# Changing an antibody against a Sphingomonas RES domain-containing protein

The target, a RES domain-containing protein from Sphingomonas: MRLWRISDWLTLDGVGGLTVGGRWHHAGRPIVYAADSSALALLEVLVHQHRAVRPAPYQLLEVEAPDDLAITDWPAGQDQHDAPFTADWGDAFLRAATTPLARVPSVIAPASWNYLLNPLHPDAARVRIVQAARWPWDARLFGRG

The starting antibody Fv, with heavy and light chains each numbered sequentially: VH: QVQLQESGPGLVKPSETLSLTCTVSGFSIKENIIHWVRQAPGKGLEWLGVIQVTGKSDYNTPFTSRLTISVDTSKNQFSLKLSSVTAADTAVYYCARNQALVLDHWGQGTLVTVSS VL: EIVLTQSPDFQSVTPKEKVTITCRASQSVSKILHWYQQKPDQSPKLLIKHAEFLESGIPSRFSGSGSGTDFTLTINSLEAEDAATYYCQQYYDEPYTFGQGTKLEIK

Modelled complex:
Amino acid sequence: MRLWRISDWLTLDGVGGLTVGGRWHHAGRPIVYAADSSALALLEVLVHQHRAVRPAPYQLLEVEAPDDLAITDWPAGQDQHDAPFTADWGDAFLRAATTPLARVPSVIAPASWNYLLNPLHPDAARVRIVQAARWPWDARLFGRG
Amino acid sequence: QVQLQESGPGLVKPSETLSLTCTVSGFSIKENIIHWVRQAPGKGLEWLGVIQVTGKSDYNTPFTSRLTISVDTSKNQFSLKLSSVTAADTAVYYCARNQALVLDHWGQGTLVTVSS
Amino acid sequence: EIVLTQSPDFQSVTPKEKVTITCRASQSVSKILHWYQQKPDQSPKLLIKHAEFLESGIPSRFSGSGSGTDFTLTINSLEAEDAATYYCQQYYDEPYTFGQGTKLEIK
Repeated sequence: MRLWRISDWLTLDGVGGLTVGGRWHHAGRPIVYAADSSALALLEVLVHQHRAVRPAPYQLLEVEAPDDLAITDWPAGQDQHDAPFTADWGDAFLRAATTPLARVPSVIAPASWNYLLNPLHPDAARVRIVQAARWPWDARLFGRG
Repeated sequence: QVQLQESGPGLVKPSETLSLTCTVSGFSIKENIIHWVRQAPGKGLEWLGVIQVTGKSDYNTPFTSRLTISVDTSKNQFSLKLSSVTAADTAVYYCARNQALVLDHWGQGTLVTVSS
Repeated sequence: EIVLTQSPDFQSVTPKEKVTITCRASQSVSKILHWYQQKPDQSPKLLIKHAEFLESGIPSRFSGSGSGTDFTLTINSLEAEDAATYYCQQYYDEPYTFGQGTKLEIK
């Protein structure tokens, strides 16, 4: 399956997770977030961008995850807005290390999924960047006036 | 529909190896994370270990030297072997599916009695 | 290892009464704690997942609450079919442990 990530780094080692937490993890463990589409990857970045500042071109990573990799699913019906539970759940996924991937809902876009990669799982090496390219941000995404 | 079924011998002699299988159906084998749990007669539940379809397994600490959990994807089967059994290993043995970090489906269990 | 201690070990109850069972963890498990029902000669059945979410097909008289170290399973208006042993279980960290069980019997 194809996953999408915006990052300046051409690695999937997830070292940023050691120092910065997110919705699905607390700081202290490596983790990679990837989206089920390039559009979702853009939205995930845009919610943190300063709208009046035009950022440099973004690097879009196309990531291949073999279809036979095991996936831990977020429990259906649970509230994906319930922090800190979402981060506690993600940490439990990382500690269990029984699957290389978890599938979690996007809190920005309905019916859309983000994937959490555990870089410490032995099968994480089978998840690879297959293409990387820089793209300009569309000017219409930033301030009118 | 999701189904799990344990099978194996009902009687095992002391010092021998207990060998069980768990056959799964109703879902993709590649998405299965299977736990093994046991329950001695009249006692509570004891977690033994976990395996994913790729063969990665983790065991509860007291069992690390005696327990092997494995998977055969061609047969949709998970296996448990417990060596050097004693009467303390007499129990009902369950396999259970993990979904979203919870054991949502359990097999019917199979009683294994360790007796001479 | 995370020890889960249930209370009470046993309770004899009258139909239609409210029953409360507690589970205390030796360290925080967040909300990653589940409740199972086991009737005699049957396998465990999932009731409550992640402390408070009712599993599909389970009657609404069952509810769960708690976070961290203290958790409660509540049965509002007990039915005769609820006579069973109840277990809490944490999936927070290995080994994934169970409470010792709470047996409910009908008077």

All structures and effects on binding here are computed, not measured by experiment.

## Round 1: tyrosine in place of light Ser30

Q: Should tyrosine in place of light Ser30 be avoided?

A: Yes, predicted binding drops sharply. The serine, in CDR-L1, rests against target Asp88 and hydrogen bonds to it. The variant has no reliable pose, but tyrosine probably holds its hydroxyl too far out to make the same bond. The starting design remains the current lead.

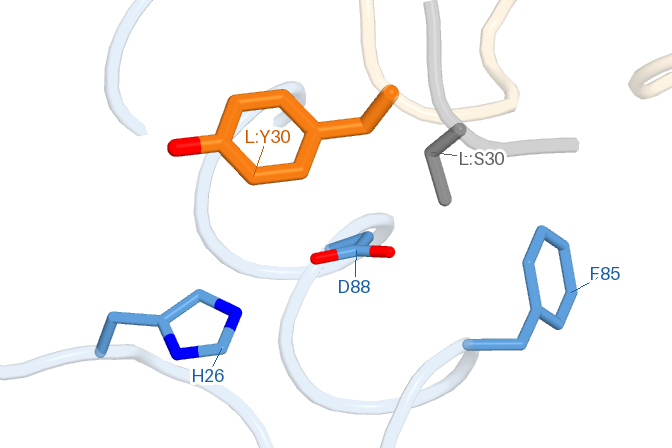
Tyrosine (orange) in place of light Ser30 (gray), with target His26, Phe85 and Asp88 (blue). Each close-up shows one of several predicted models, with close polar atoms joined by dashes; the description keeps to bonds found in a majority of the models.

## Round 2: leucine in place of light His50

Q: By your best estimate, does leucine in place of light His50 strengthen, weaken or preserve binding?

A: It weakens it greatly, by this prediction. The histidine, in CDR-L2, lies against target Pro75, Gln78 and Phe85. Leucine cannot be placed with confidence, and its branched side chain may fit this patch less well than a flat ring does. The change is dropped.

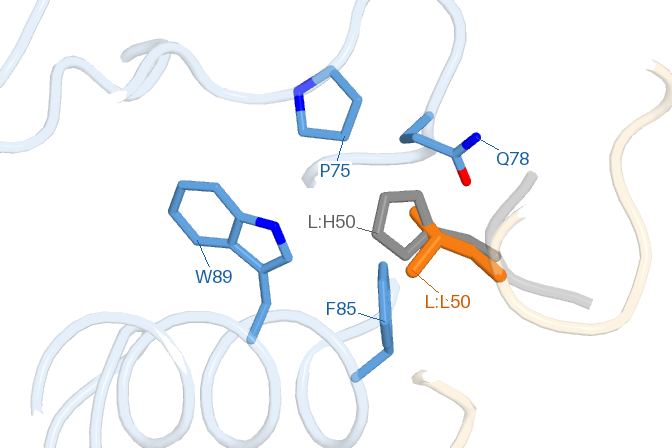
Leucine in place of light His50, with target Pro75, Gln78, Phe85 and Trp89.

## Round 3: tyrosine in place of heavy Leu101

Q: Pick the word for binding with tyrosine in place of heavy Leu101: stronger or weaker?

A: Weaker, by a wide predicted margin. This CDR-H3 leucine nestles among target Thr72, Trp89 and Ala92, a largely nonpolar site. Tyrosine's contacts are uncertain, but it is plausibly too long, and too polar at its tip, for that space. Leucine stays.

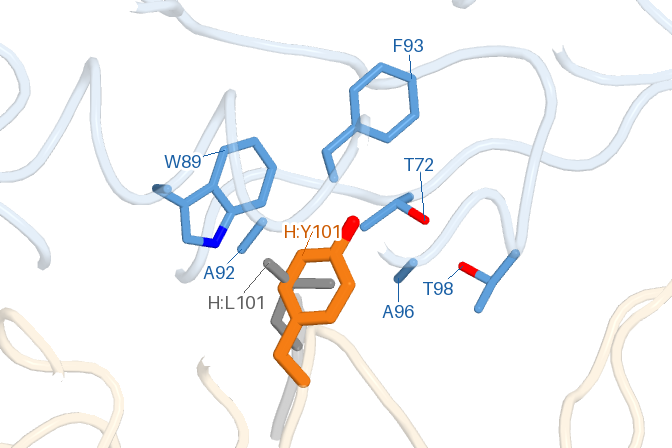
Tyrosine in place of heavy Leu101, with target Thr72, Trp89, Ala92, Phe93, Ala96 and Thr98.

## Round 4: lysine in place of light Asp93

Q: Is lysine in place of light Asp93 a change to avoid?

A: Yes, computed binding falls steeply. The aspartate, in CDR-L3, forms a salt bridge with target Arg95. No dependable pose emerges with lysine, whose positive charge presumably turns that attraction into repulsion. The current lead keeps aspartate.

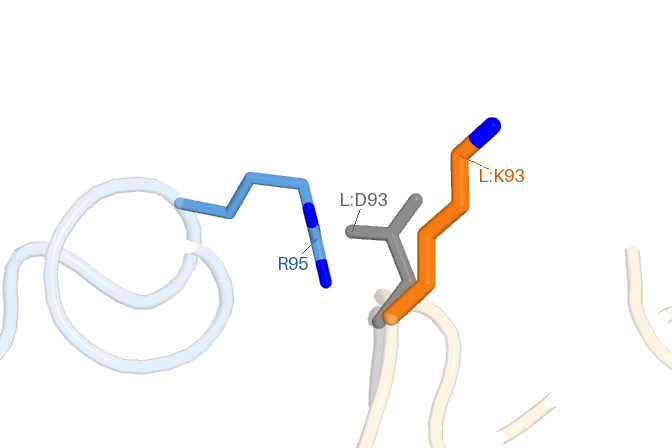
Lysine in place of light Asp93, with target Arg95.

## Round 5: threonine in place of light Tyr92

Q: Would you expect threonine in place of light Tyr92 to strengthen, weaken or preserve binding?

A: The prediction is much weaker binding. This CDR-L3 tyrosine leans on target Arg95 and also makes a backbone hydrogen bond with it. Threonine's position is unresolved, though a side chain so short probably cannot replace the broad face that a ring offers arginine. The change is set aside.

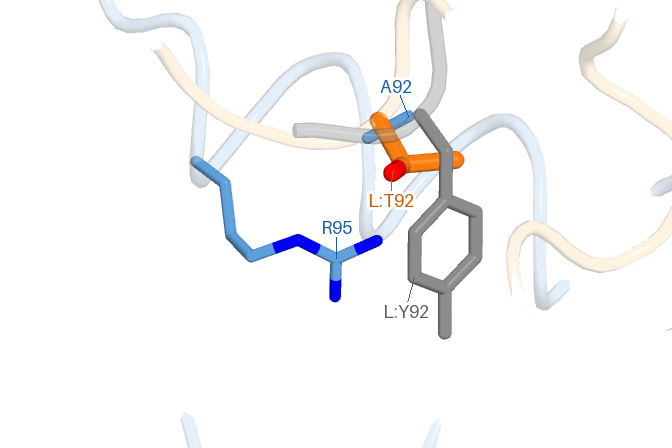
Threonine in place of light Tyr92, with target Ala92 and Arg95.

## Round 6: aspartate in place of light Tyr92

Q: Is binding stronger or weaker with aspartate in place of light Tyr92?

A: Far weaker, as modelled. An acid might seem a natural partner for target Arg95, yet no convincing pose replaces the tyrosine's packing and backbone bond. Together with the threonine result, this suggests that aromatic surface matters more here than opposite charge. Tyrosine is retained.

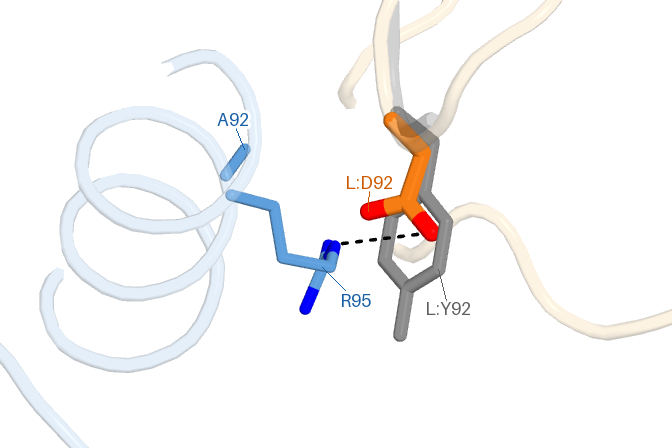
Aspartate in place of light Tyr92, with target Ala92 and Arg95.

## Round 7: arginine in place of light Ser30, valine in place of light Ile32

Q: Should arginine in place of light Ser30, paired with valine in place of light Ile32, be avoided?

A: Yes, predicted binding suffers badly. In CDR-L1, the serine bonds to target Asp88 and the isoleucine touches target Trp89. Arginine may be too bulky despite its complementary charge, and the shorter valine may lose nonpolar contact. The new pose is uncertain, and the loss cannot be assigned to either change alone. Neither is kept.

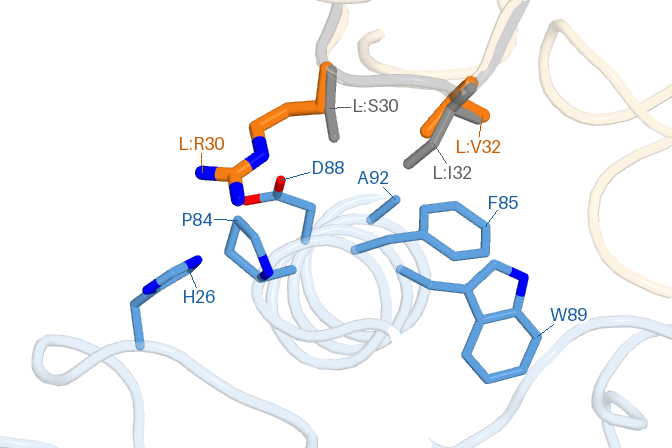
Arginine in place of light Ser30 and valine in place of light Ile32, laid onto the earlier pose, with target His26, Pro84, Phe85, Asp88, Trp89 and Ala92.

## Round 8: histidine in place of heavy Thr54, tyrosine in place of light Phe53

Q: What is your estimate for histidine in place of heavy Thr54 plus tyrosine in place of light Phe53: is binding strengthened, weakened or preserved?

A: Strengthened, by this prediction. In CDR-H2, histidine only grazes target Asp123, as threonine does. In CDR-L2, phenylalanine lies against target Gly77 and Gln78, while tyrosine keeps just the Gln78 contact. These contacts do not explain the gain, and neither change is tested alone. Both enter the current lead.

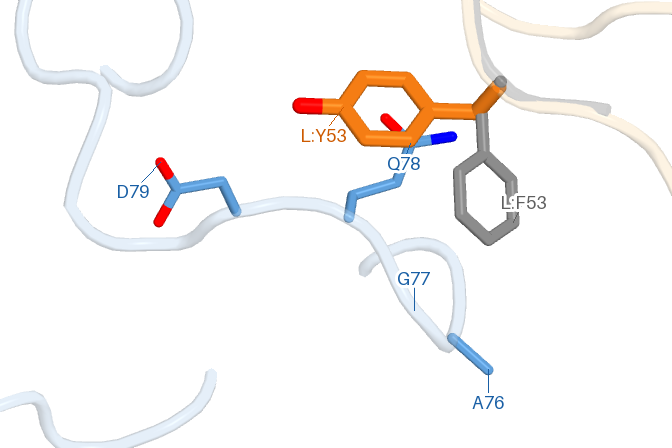
Tyrosine in place of light Phe53, with target Ala76, Gly77, Gln78 and Asp79.

## Round 9: glutamate in place of light Lys31

Q: Which word fits binding with glutamate in place of light Lys31: stronger or weaker?

A: Weaker, and the computed loss is large. This CDR-L1 lysine makes a salt bridge with target Asp82 and rests on target Phe85. Glutamate yields no trustworthy pose, likely because it brings one negative charge up to another. Lysine stays.

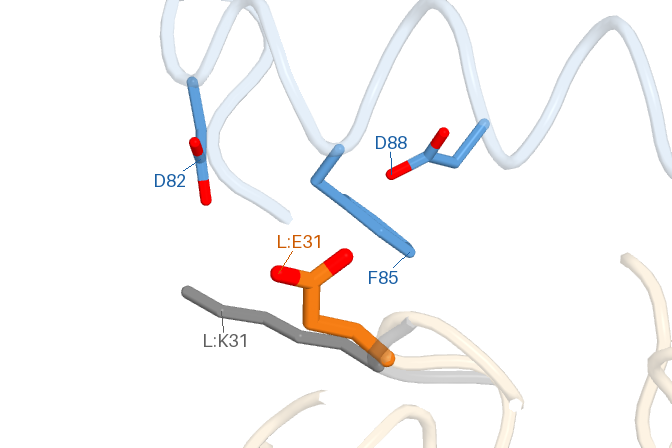
Glutamate in place of light Lys31, laid onto the earlier pose, with target Asp82, Phe85 and Asp88.

## Round 10: tyrosine in place of light His50

Q: Should a designer steer clear of tyrosine in place of light His50?

A: No, it boosts predicted binding. Tyrosine keeps the histidine's contacts with target Pro75, Gln78 and Phe85, and adds packing and a hydrogen bond with target Trp89. Its longer reach seems to outweigh a loss nearby, where light Tyr53 no longer rests on target Gln78. This variant becomes the current lead.

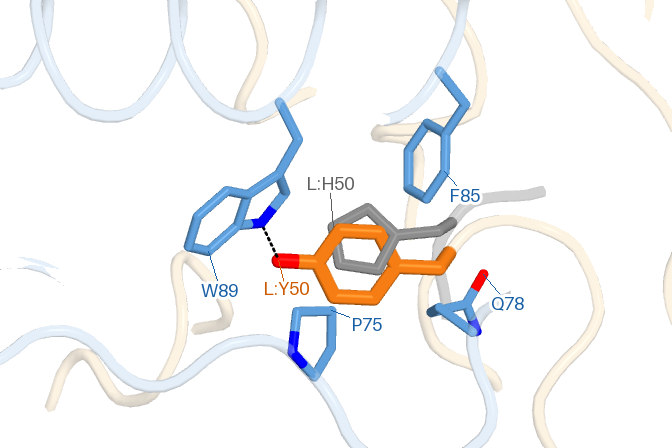
Tyrosine in place of light His50, with target Pro75, Gln78, Phe85 and Trp89.

## Round 11: tryptophan in place of light Lys31

Q: Could you estimate whether tryptophan in place of light Lys31 strengthens, weakens or preserves binding?

A: It weakens it severely, by this computation. Tryptophan might in principle replace the lysine's contact with target Phe85, but it cannot form the salt bridge to target Asp82, and its placement is unclear. The glutamate and tryptophan results both point to a need for positive charge. The current lead is unchanged.

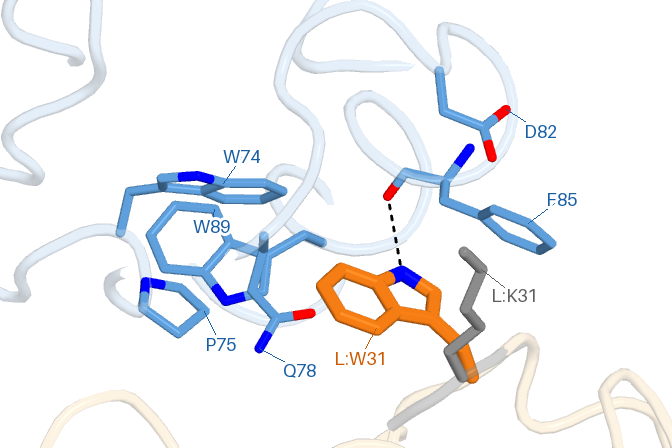
Tryptophan in place of light Lys31, with target Trp74, Pro75, Gln78, Asp82, Phe85 and Trp89.

## Round 12: valine in place of light Tyr50

Q: Stronger or weaker: how is binding with valine in place of light Tyr50?

A: Much weaker, the prediction says. Tyrosine spans target Pro75, Gln78, Phe85 and Trp89, hydrogen bonding to the last. Valine has neither ring nor hydroxyl and gives no well-defined pose. As with leucine, being hydrophobic appears not to be enough. Tyrosine remains.

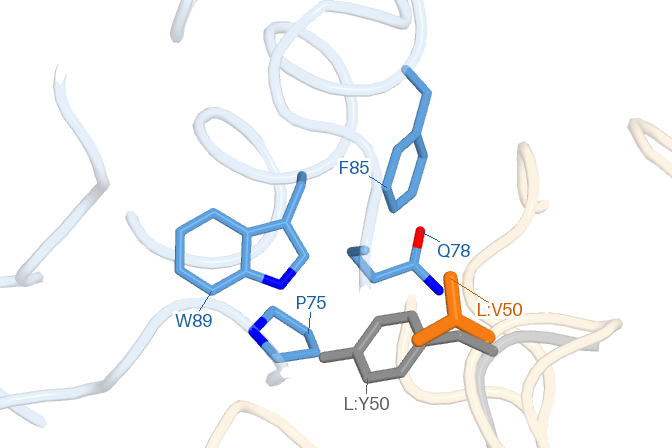
Valine in place of light Tyr50, with target Pro75, Gln78, Phe85 and Trp89.

## Round 13: asparagine in place of light Glu52

Q: Should asparagine in place of light Glu52 be avoided?

A: No, modelled binding improves. The glutamate, in CDR-L2, has no lasting contact with the target, and asparagine merely brushes target Gln78, so contacts explain little. Removing a negative charge may help against a site that includes target Asp82 and Asp88. Asparagine joins the current lead.

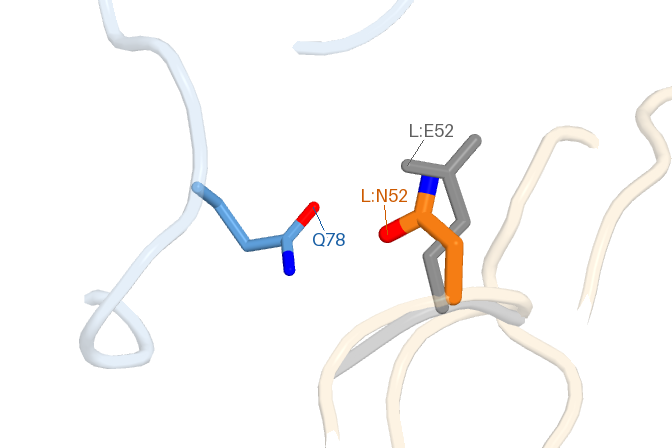
Asparagine in place of light Glu52, with target Gln78.

## Round 14: serine in place of heavy Ile33

Q: What is your best guess: does serine in place of heavy Ile33 strengthen, weaken or preserve binding?

A: It strengthens it, by this prediction. The isoleucine, in CDR-H1, presses against target Thr98, which serine hardly reaches. Elsewhere, heavy Gln52 gains a hydrogen bond to that threonine, heavy Leu101 trades target Thr72 for target Phe93, and heavy Ala100 loses its contact with target Pro75. The smaller side chain may let neighboring loops settle more favorably. Serine is carried forward.

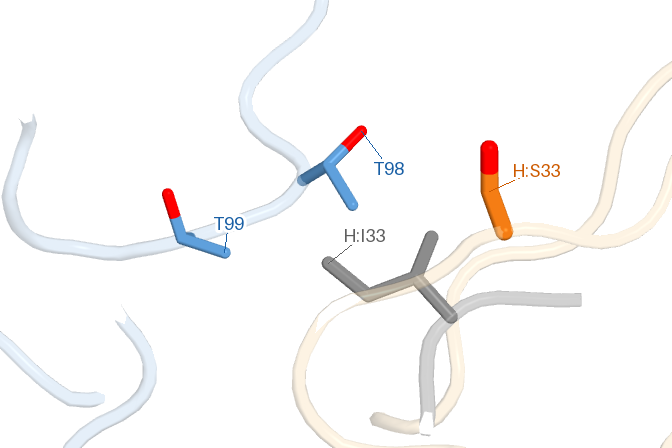
Serine in place of heavy Ile33, with target Thr98 and Thr99.

## The best design

The current lead is now the best of the series, with far better predicted binding than the start. It differs by heavy Ser33 and His54 and by light Tyr50, Asn52 and Tyr53, and its interface is modelled with confidence.

Its sequence: VH: QVQLQESGPGLVKPSETLSLTCTVSGFSIKENSIHWVRQAPGKGLEWLGVIQVHGKSDYNTPFTSRLTISVDTSKNQFSLKLSSVTAADTAVYYCARNQALVLDHWGQGTLVTVSS VL: EIVLTQSPDFQSVTPKEKVTITCRASQSVSKILHWYQQKPDQSPKLLIKYANYLESGIPSRFSGSGSGTDFTLTINSLEAEDAATYYCQQYYDEPYTFGQGTKLEIK

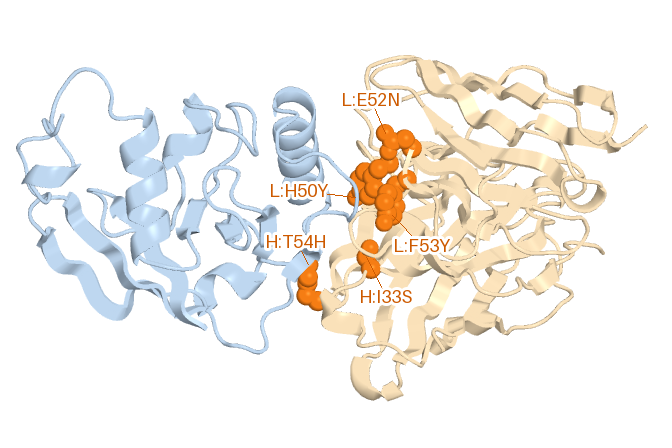
The whole final complex, with the target pale blue, the antibody pale orange and the side chains that differ from the start as orange spheres.

## What this target wants from a binder

The predictions favor covering the target's aromatic helix residues with well-fitted side chains. Light position 50 does best with tyrosine, whose ring and hydroxyl let it meet target Pro75, Gln78 and Phe85 and bond to Trp89. Heavy position 101 suits a medium-sized nonpolar leucine against target Trp89, Ala92 and Phe93.

Around that core, they favor a partner for each of the target's contacted charges: positive light Lys31 for Asp82, small hydrogen-bonding light Ser30 for Asp88, and both acidic light Asp93 and aromatic light Tyr92 for Arg95.

Toward the edges, they prefer neutral asparagine at light 52 and a small serine at heavy 33, with heavy Gln52 bonding to target Thr98 and the backbone of target Ala96. Heavy His54 ends up against target Pro122, and light Tyr53 against target Ala76 and Gly77, though these two are supported only as a pair.

The predictions argue against reversing or removing the charges in the salt bridges, giving up the rings at light 50 and 92, and putting bulky side chains at light 30 or heavy 101.